Engineer: The site on this target, a ribbon-helix-helix CopG domain-containing protein from Bacillales, has a lone phenylalanine on a strand, beside a helix rich in charged residues.

Target: MELAVISMKNHVENQEISRQIRDYHKKKGQPLAIRFSEELTHILLEAPCLYIPDPSMLNKDISISGTVRVYADHAEIYPQKTGSTIHLFLDSELIDELEQIRARVKNKTQDEVISELLMRGLRSYHSERKDSR

Starting nanobody: QVQLQESGGGLVQPGGSLRLSCAASGDISSIDFVGWYRQSPGKQRELVATIIDDDITGHVYSVKGRFTISRENAKNAWYLQMNSLKPEDTGVYYCHAGLSGRKSSWGQGTQVTVSS

Co-folded model of the target and the binder:
């Protein structure tokens, strides 16, 4: 079974977030496993789908392994297994542009920046197709 | 408000056992995460064991298999069973509770000394 995972530092703010997620899963009757990292530095929440009762809980300090879908009043996180890995050669000019963007958008990984740019490109592509019949 | 009181510390020989207790009073229903921290001489407090509710536990590598955190059935006391104690386990042990609303509470600590 593939699992979506949230990893967050083990401190009182994140303990409260984990508590609210646990309560939300209980309300929905959905499975959730909780465990700690080896040295107890992080809380790990694992499920086939993670249900987040307030999207603002997904702050910059939470590591997410999965695909996030944001709705008006909650978010859902699905296992990464629904995607695949693509191997691309990117020329040095494109890599430099990506690193310049990363330097401006603090607290984001290279993968996060690339994913956001791809999503923007897809939205733009789909919008252009609307006016062709 | 939650108040925590530790007990059960003492002097014990290497290889011995102790059972620490953490008694809570006040708004017990707000307690969710409970942990035992250890402060060795000259060092910062370090989390050594933690429990959520009464069944999800974690222990750091240095105490795994020797220490066990648990909760009393009445749900107002937590324990740290410490077996096969070593001199490096010497320190002040603190109980800590994570509370609703991003608050927390600490006990005053209990001394554990492991010495031949």
């Amino acid at each position: 079974m593939e699992l979506a995972v949230i990893s967050m530092k083990n401190h009182v703010e994140n303990q409260e977030i984990s508590r609210q997620i646990r309560d939300y899963h209980k309300k929905k009757g959905q499975p959730l496993a909780i465990r700690f990292s080896e040295e107890l530095t992080h809380i790990l929440l694992e499920a086939p789908c993670l249900y987040i009762p307030d999207p603002s809980m997904l702050n910059k300090d939470i590591s997410i392994s999965g695909t996030v879908r944001v709705y008006a009043d909650h978010a859902e996180i699905y296992p990464q297994k629904t995607g695949s890995t693509i191997h691309l050669f990117l020329d040095s000019e494109l890599i430099d542009e990506l690193e310049q963007i990363r330097a401006r958008v603090k607290n984001k990984t290279q993968d996060e920046v690339i994913s956001e740019l791809l999503m923007r490109g897809l939205r733009s592509y789909h919008s252009e197709r609307k006016d062709s019949r | 408000q939650v108040q925590l009181q530790e007990s059960g510390g003492g002097l014990v020989q290497p290889g011995g056992s102790l059972r620490l207790s953490c008694a809570a009073s006040g708004d017990i229903s707000s307690i969710d995460f409970v942990g035992w921290y250890r402060q060795s001489p000259g060092k910062q407090r370090e989390l050594v064991a933690t429990i959520i509710d009464d069944d999800i536990t974690g222990h750091v590598y240095s105490v795994k298999g020797r220490f066990t955190i648990s909760r009393e059935n009445a749900k107002n006391a937590w324990y740290l069973q410490m077996n096969s104690l070593k001199p490096e386990d010497t320190g002040v042990y603190y109980c800590h509770a994570g509370l609703s609303g991003r608050k927390s509470s600490w006990g005053q600590g209990t001394q554990v000394t492991v010495s031949s």

Where does the binder sit?

Analyst: All structures and outcomes here are predicted by a model, not measured. Numbering is sequential along each chain, not an antibody scheme. Binder CDR2 covers that phenylalanine, target F36, and the framework lies against target E39 and L40. CDR1 and CDR3 meet the helix between target E13 and R22.

Engineer: What do F33Q, H59L, L99N and G101D do together?

Analyst: They are predicted to destabilize the complex severely, leaving no reliable pose. In CDR1, F33 rests on target Q15, F36 and I43, while H59 and L99 only graze the target. Glutamine gives up a nonpolar ring, and aspartate puts an acid where G101 bonds to acidic target E16. Either could hurt.

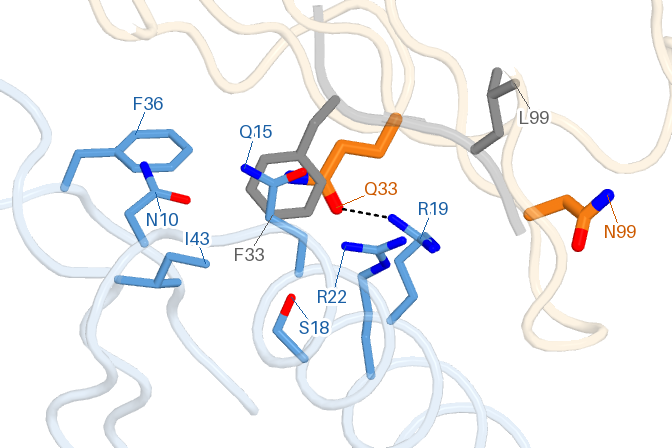
F33Q and L99N near target Q15, R19 and F36, with old side chains gray, new ones orange and target residues blue. Here and below, any dashes link polar atoms that lie close in one sampled model; the description keeps to bonds found in a majority of the models.

Engineer: And F33N with D53G?

Analyst: Binding is far less likely, by the model, and the pose is uncertain. The ring at 33 goes, along with the salt bridge from CDR2's D53 to target R22, so the blame can't be divided.

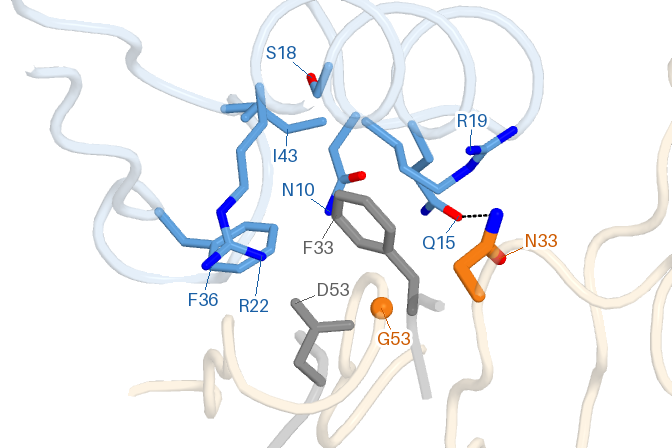
F33N and D53G near target R22, F36 and I43.

Engineer: How about L99F and R102K in CDR3?

Analyst: The pair is expected to hurt badly. L99 only brushes target E16 and R19, while R102 lies against target E13 and E16. Lysine keeps the charge, and without a dependable pose the cause stays open.

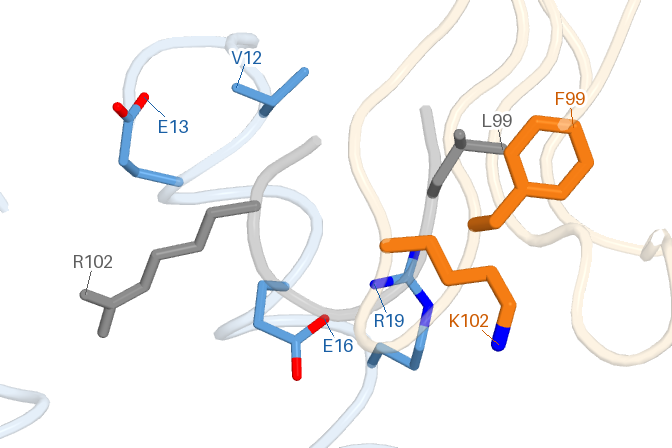
L99F and R102K overlaid on the parent pose, near target E13, E16 and R19.

Engineer: Suppose R102K comes with G58R instead.

Analyst: The modelled interface deteriorates sharply, with no settled pose. G58 in CDR2 skims target F36 and L40, a nonpolar patch that may not suit arginine. R102K appears in both setbacks, but never alone.

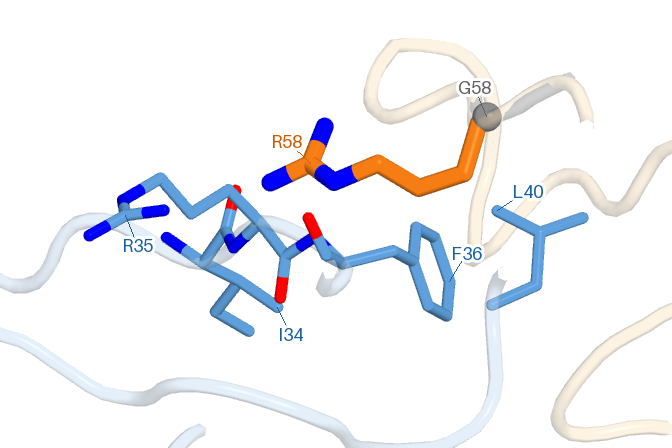
G58R overlaid on the parent pose, near target F36 and L40.

Engineer: What of F33Y, H59W, G98L and R102I?

Analyst: They are predicted to impair binding greatly. Three positions grow, including CDR3's G98, close to target Q15 and R19. Crowding is plausible, though no trustworthy pose confirms it. The starting design remains the parent sequence.

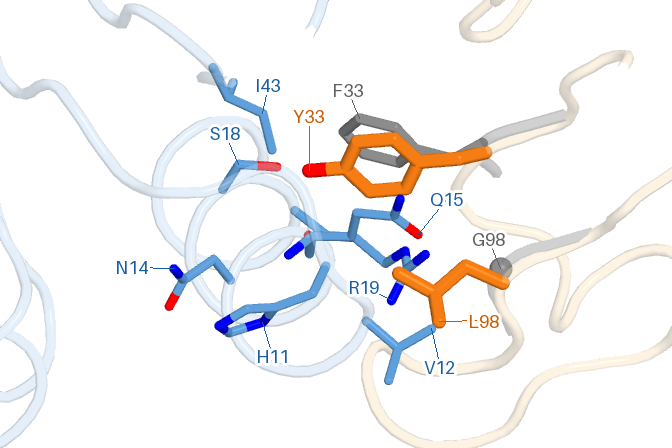
F33Y and G98L overlaid on the parent pose, near target Q15, R19 and I43.

Engineer: Take D32F, I52F, K103R and S104E.

Analyst: The modelled interface improves, and this becomes the parent sequence. In CDR1, F32 trades salt bridges with target R19 and R22 for packing against Q15, E16 and R19. In CDR2, I52 touches target F36, whereas F52 reaches S18, R19, R22 and I34. In CDR3, E104 settles against target V12, which position 103 still only grazes. The rings probably cover the carbon stretches of long polar side chains, though no mutation is isolated.

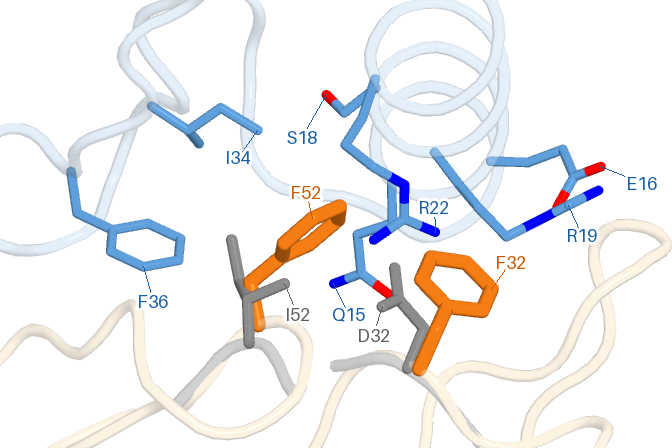
D32F and I52F near target Q15, R19, R22 and I34.

Engineer: What does F52Y do alone?

Analyst: It is predicted to destabilize the complex greatly, so F52 stays. Tyrosine hydrogen-bonds to target S18 and touches F36, but loses R19, R22 and I34. Binder F33 also leaves target F36 and I43. New bonds from binder D54 and Y61 to target R22 and E38 apparently can't repay that packing.

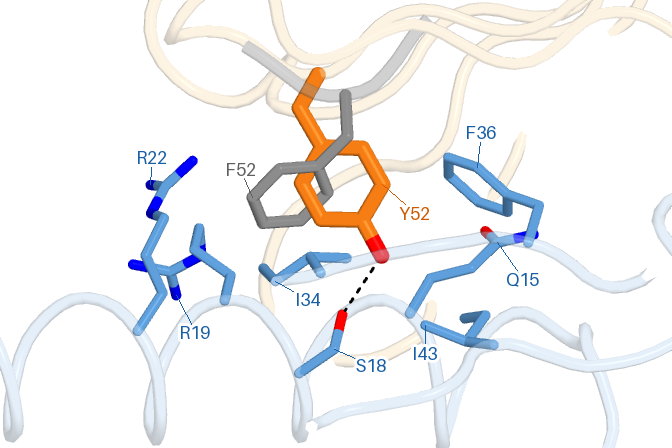
F52Y near target S18, R22, I34 and F36.

Engineer: And R102A?

Analyst: It is expected to help, and joins the parent sequence. Alanine still contacts target E13 and E16, although binder F32 loses E16 and F52 loses R19. The contacts don't explain the gain, but arginine's charge appears dispensable even beside two glutamates.

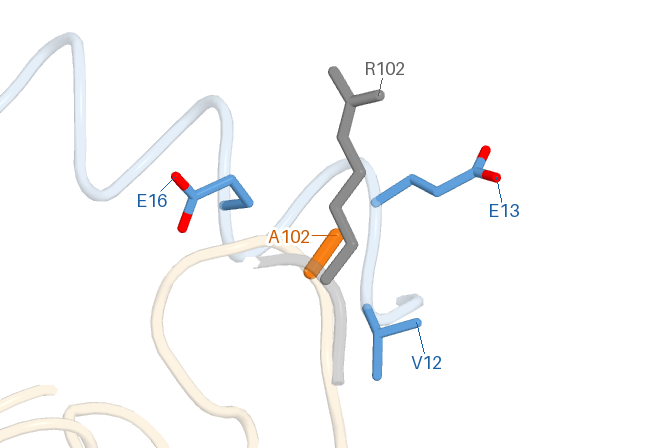
R102A near target V12, E13 and E16.

Engineer: What happens with F33L and G98A?

Analyst: They are predicted to improve binding, and both are kept. The parent's F33 touches target N10, Q15, F36 and I43. Leucine retains only Q15, which A98's added methyl now meets too. Binder F52 shifts from target S18 and R22 to F36, and T50 loses target L40. The pair may fit around Q15 more comfortably.

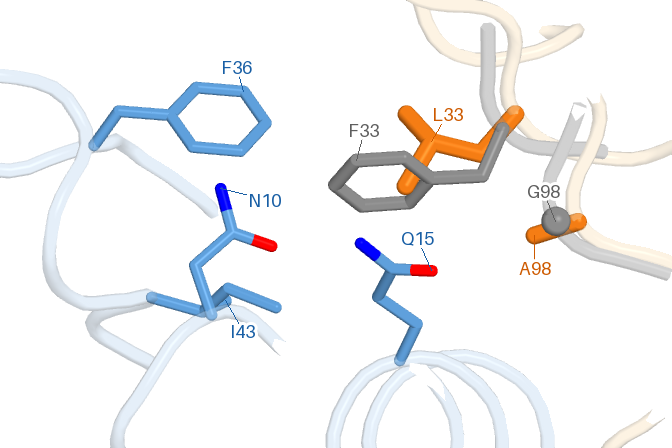
F33L and G98A near target Q15 and F36.

Engineer: Does S100Q in CDR3 matter?

Analyst: The prediction is essentially unchanged, so serine stays. Both residues lean on target R19, and the longer amide finds no new partner.

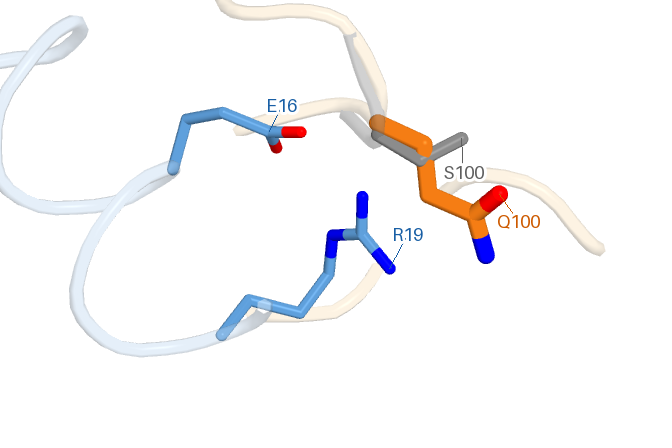
S100Q near target E16 and R19.

Engineer: What about I56V with S100A?

Analyst: They are expected neither to help nor to hurt, and aren't kept. The shorter valine loosens CDR2's contact with target I34. Alanine still meets target R19, suggesting that serine's hydroxyl is optional.

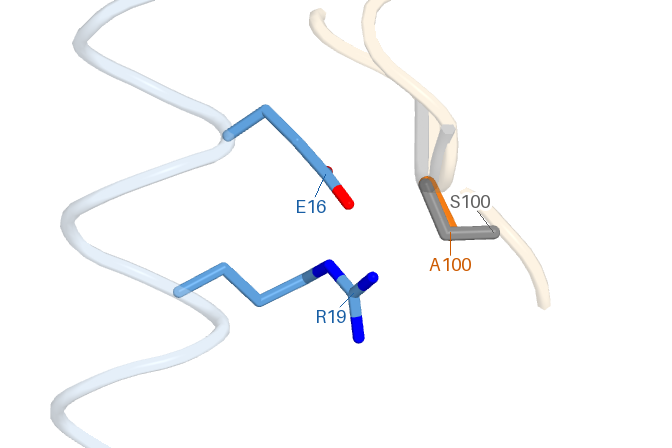
S100A near target E16 and R19.

Engineer: And D54E with S100H?

Analyst: Binding is about as likely, by the model, so the parent sequence stands. CDR2's position 54 loses a faint contact with target R22, and histidine keeps R19. Added packing from binder L33, T50 and F52 brings no net benefit.

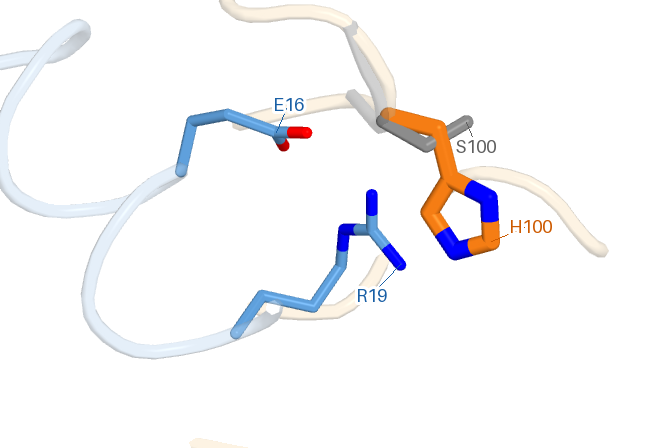
S100H near target E16 and R19.

Engineer: How does T50Q fare?

Analyst: The modelled interface holds level, and threonine stays. This CDR2 glutamine keeps target F36 and adds a hydrogen bond to N10, while binder Y61 gains a backbone bond to target E39. Binder A98 loses target Q15, perhaps offsetting them.

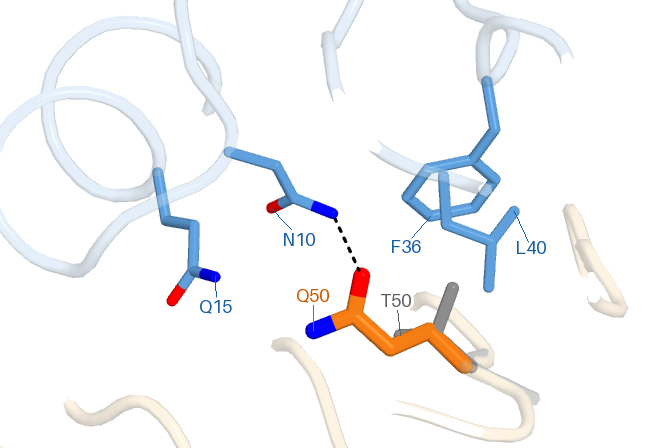
T50Q near target N10, Q15 and F36.

Engineer: Consider F32W, D54E, L99H and E104F.

Analyst: The set is expected to hurt, and is dropped. Tryptophan adds target E16 to its Q15 and R19 contacts, but the other three find no lasting partner, and position 104 loses target V12. Binder A98, S100 and G101 also lose their hold on the helix. CDR3 seems to pull away, outweighing extra packing from CDR2.

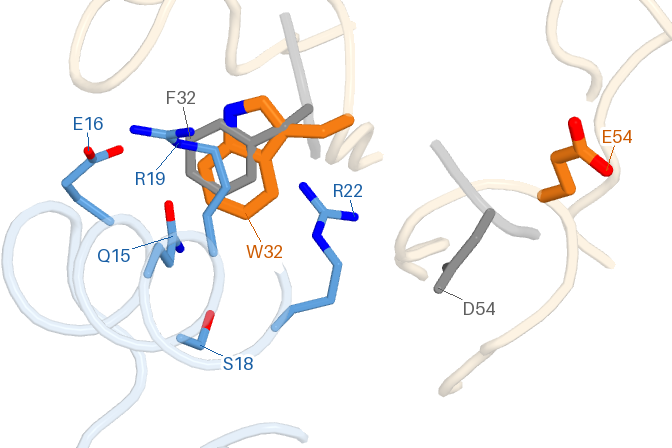
F32W and D54E near target Q15, R19 and R22.

Engineer: What do L33H and G101N give?

Analyst: They are predicted to impair binding severely, and leucine and glycine stay. Histidine keeps target Q15 and adds F36, and asparagine preserves the backbone bond to target E16, so the contacts offer no explanation. Burying a polar ring may be costly.

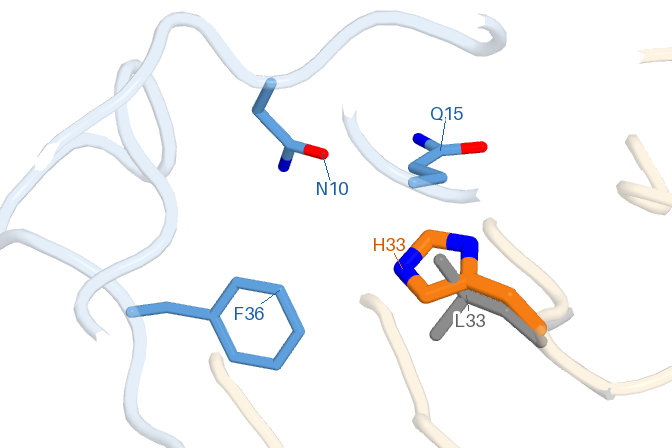
L33H near target N10, Q15 and F36.

Engineer: And T50N, F52Y, G101R and R103K?

Analyst: Predicted binding hardly moves, so none is kept. N50 and Y52 hydrogen-bond to target N10 and S18 while retaining their packing. R101 keeps the backbone bond to target E16, and K103 still grazes V12. Tyrosine now holds target I34, which may be why it is tolerated in this changed setting.

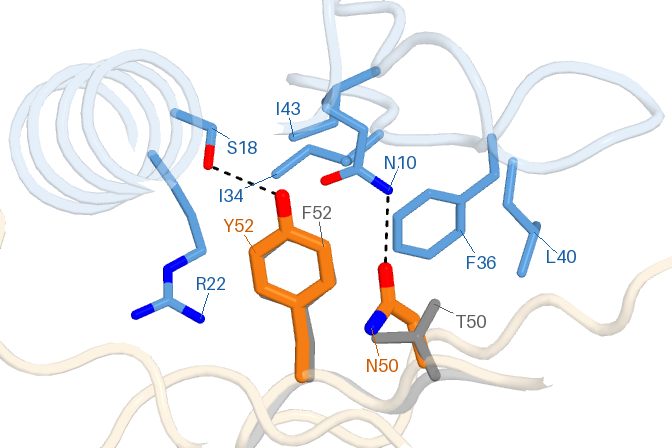
T50N and F52Y near target N10, S18, I34 and F36.

Engineer: Which design is best overall?

Analyst: The one carrying D32F, F33L, I52F, G98A, R102A, K103R and S104E. By the model, it is far more likely to bind than the start, with a confidently placed interface.

Sequence: QVQLQESGGGLVQPGGSLRLSCAASGDISSIFLVGWYRQSPGKQRELVATIFDDDITGHVYSVKGRFTISRENAKNAWYLQMNSLKPEDTGVYYCHAALSGARESWGQGTQVTVSS

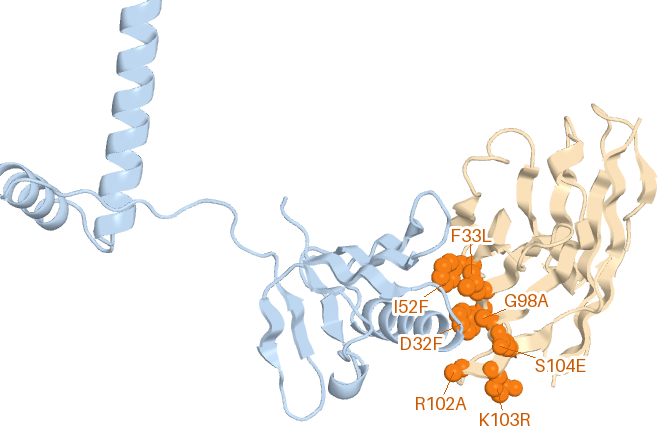
The final complex, target pale blue and binder pale orange, with side chains that differ from the start as orange spheres.

Engineer: So what does this target want?

Analyst: The predictions favor nonpolar cover for both helix and strand: phenylalanine at binder 32 over target Q15 and R19, phenylalanine at 52 over I34 and F36, and leucine at 33 with alanine at 98 against Q15. They prefer alanine to arginine at 102. The best design also retains D53's salt bridge to target R22, G101's backbone bond to E16, and framework L47 and V60 on L40, while E104 rests on V12. Position 100 is permissive.

They argue against polar residues at 33, although those always come with other mutations, and against changes that pull CDR3 off the helix. Extra hydrogen bonds from 50 or 52 bring no predicted gain, and are best avoided when they cost packing.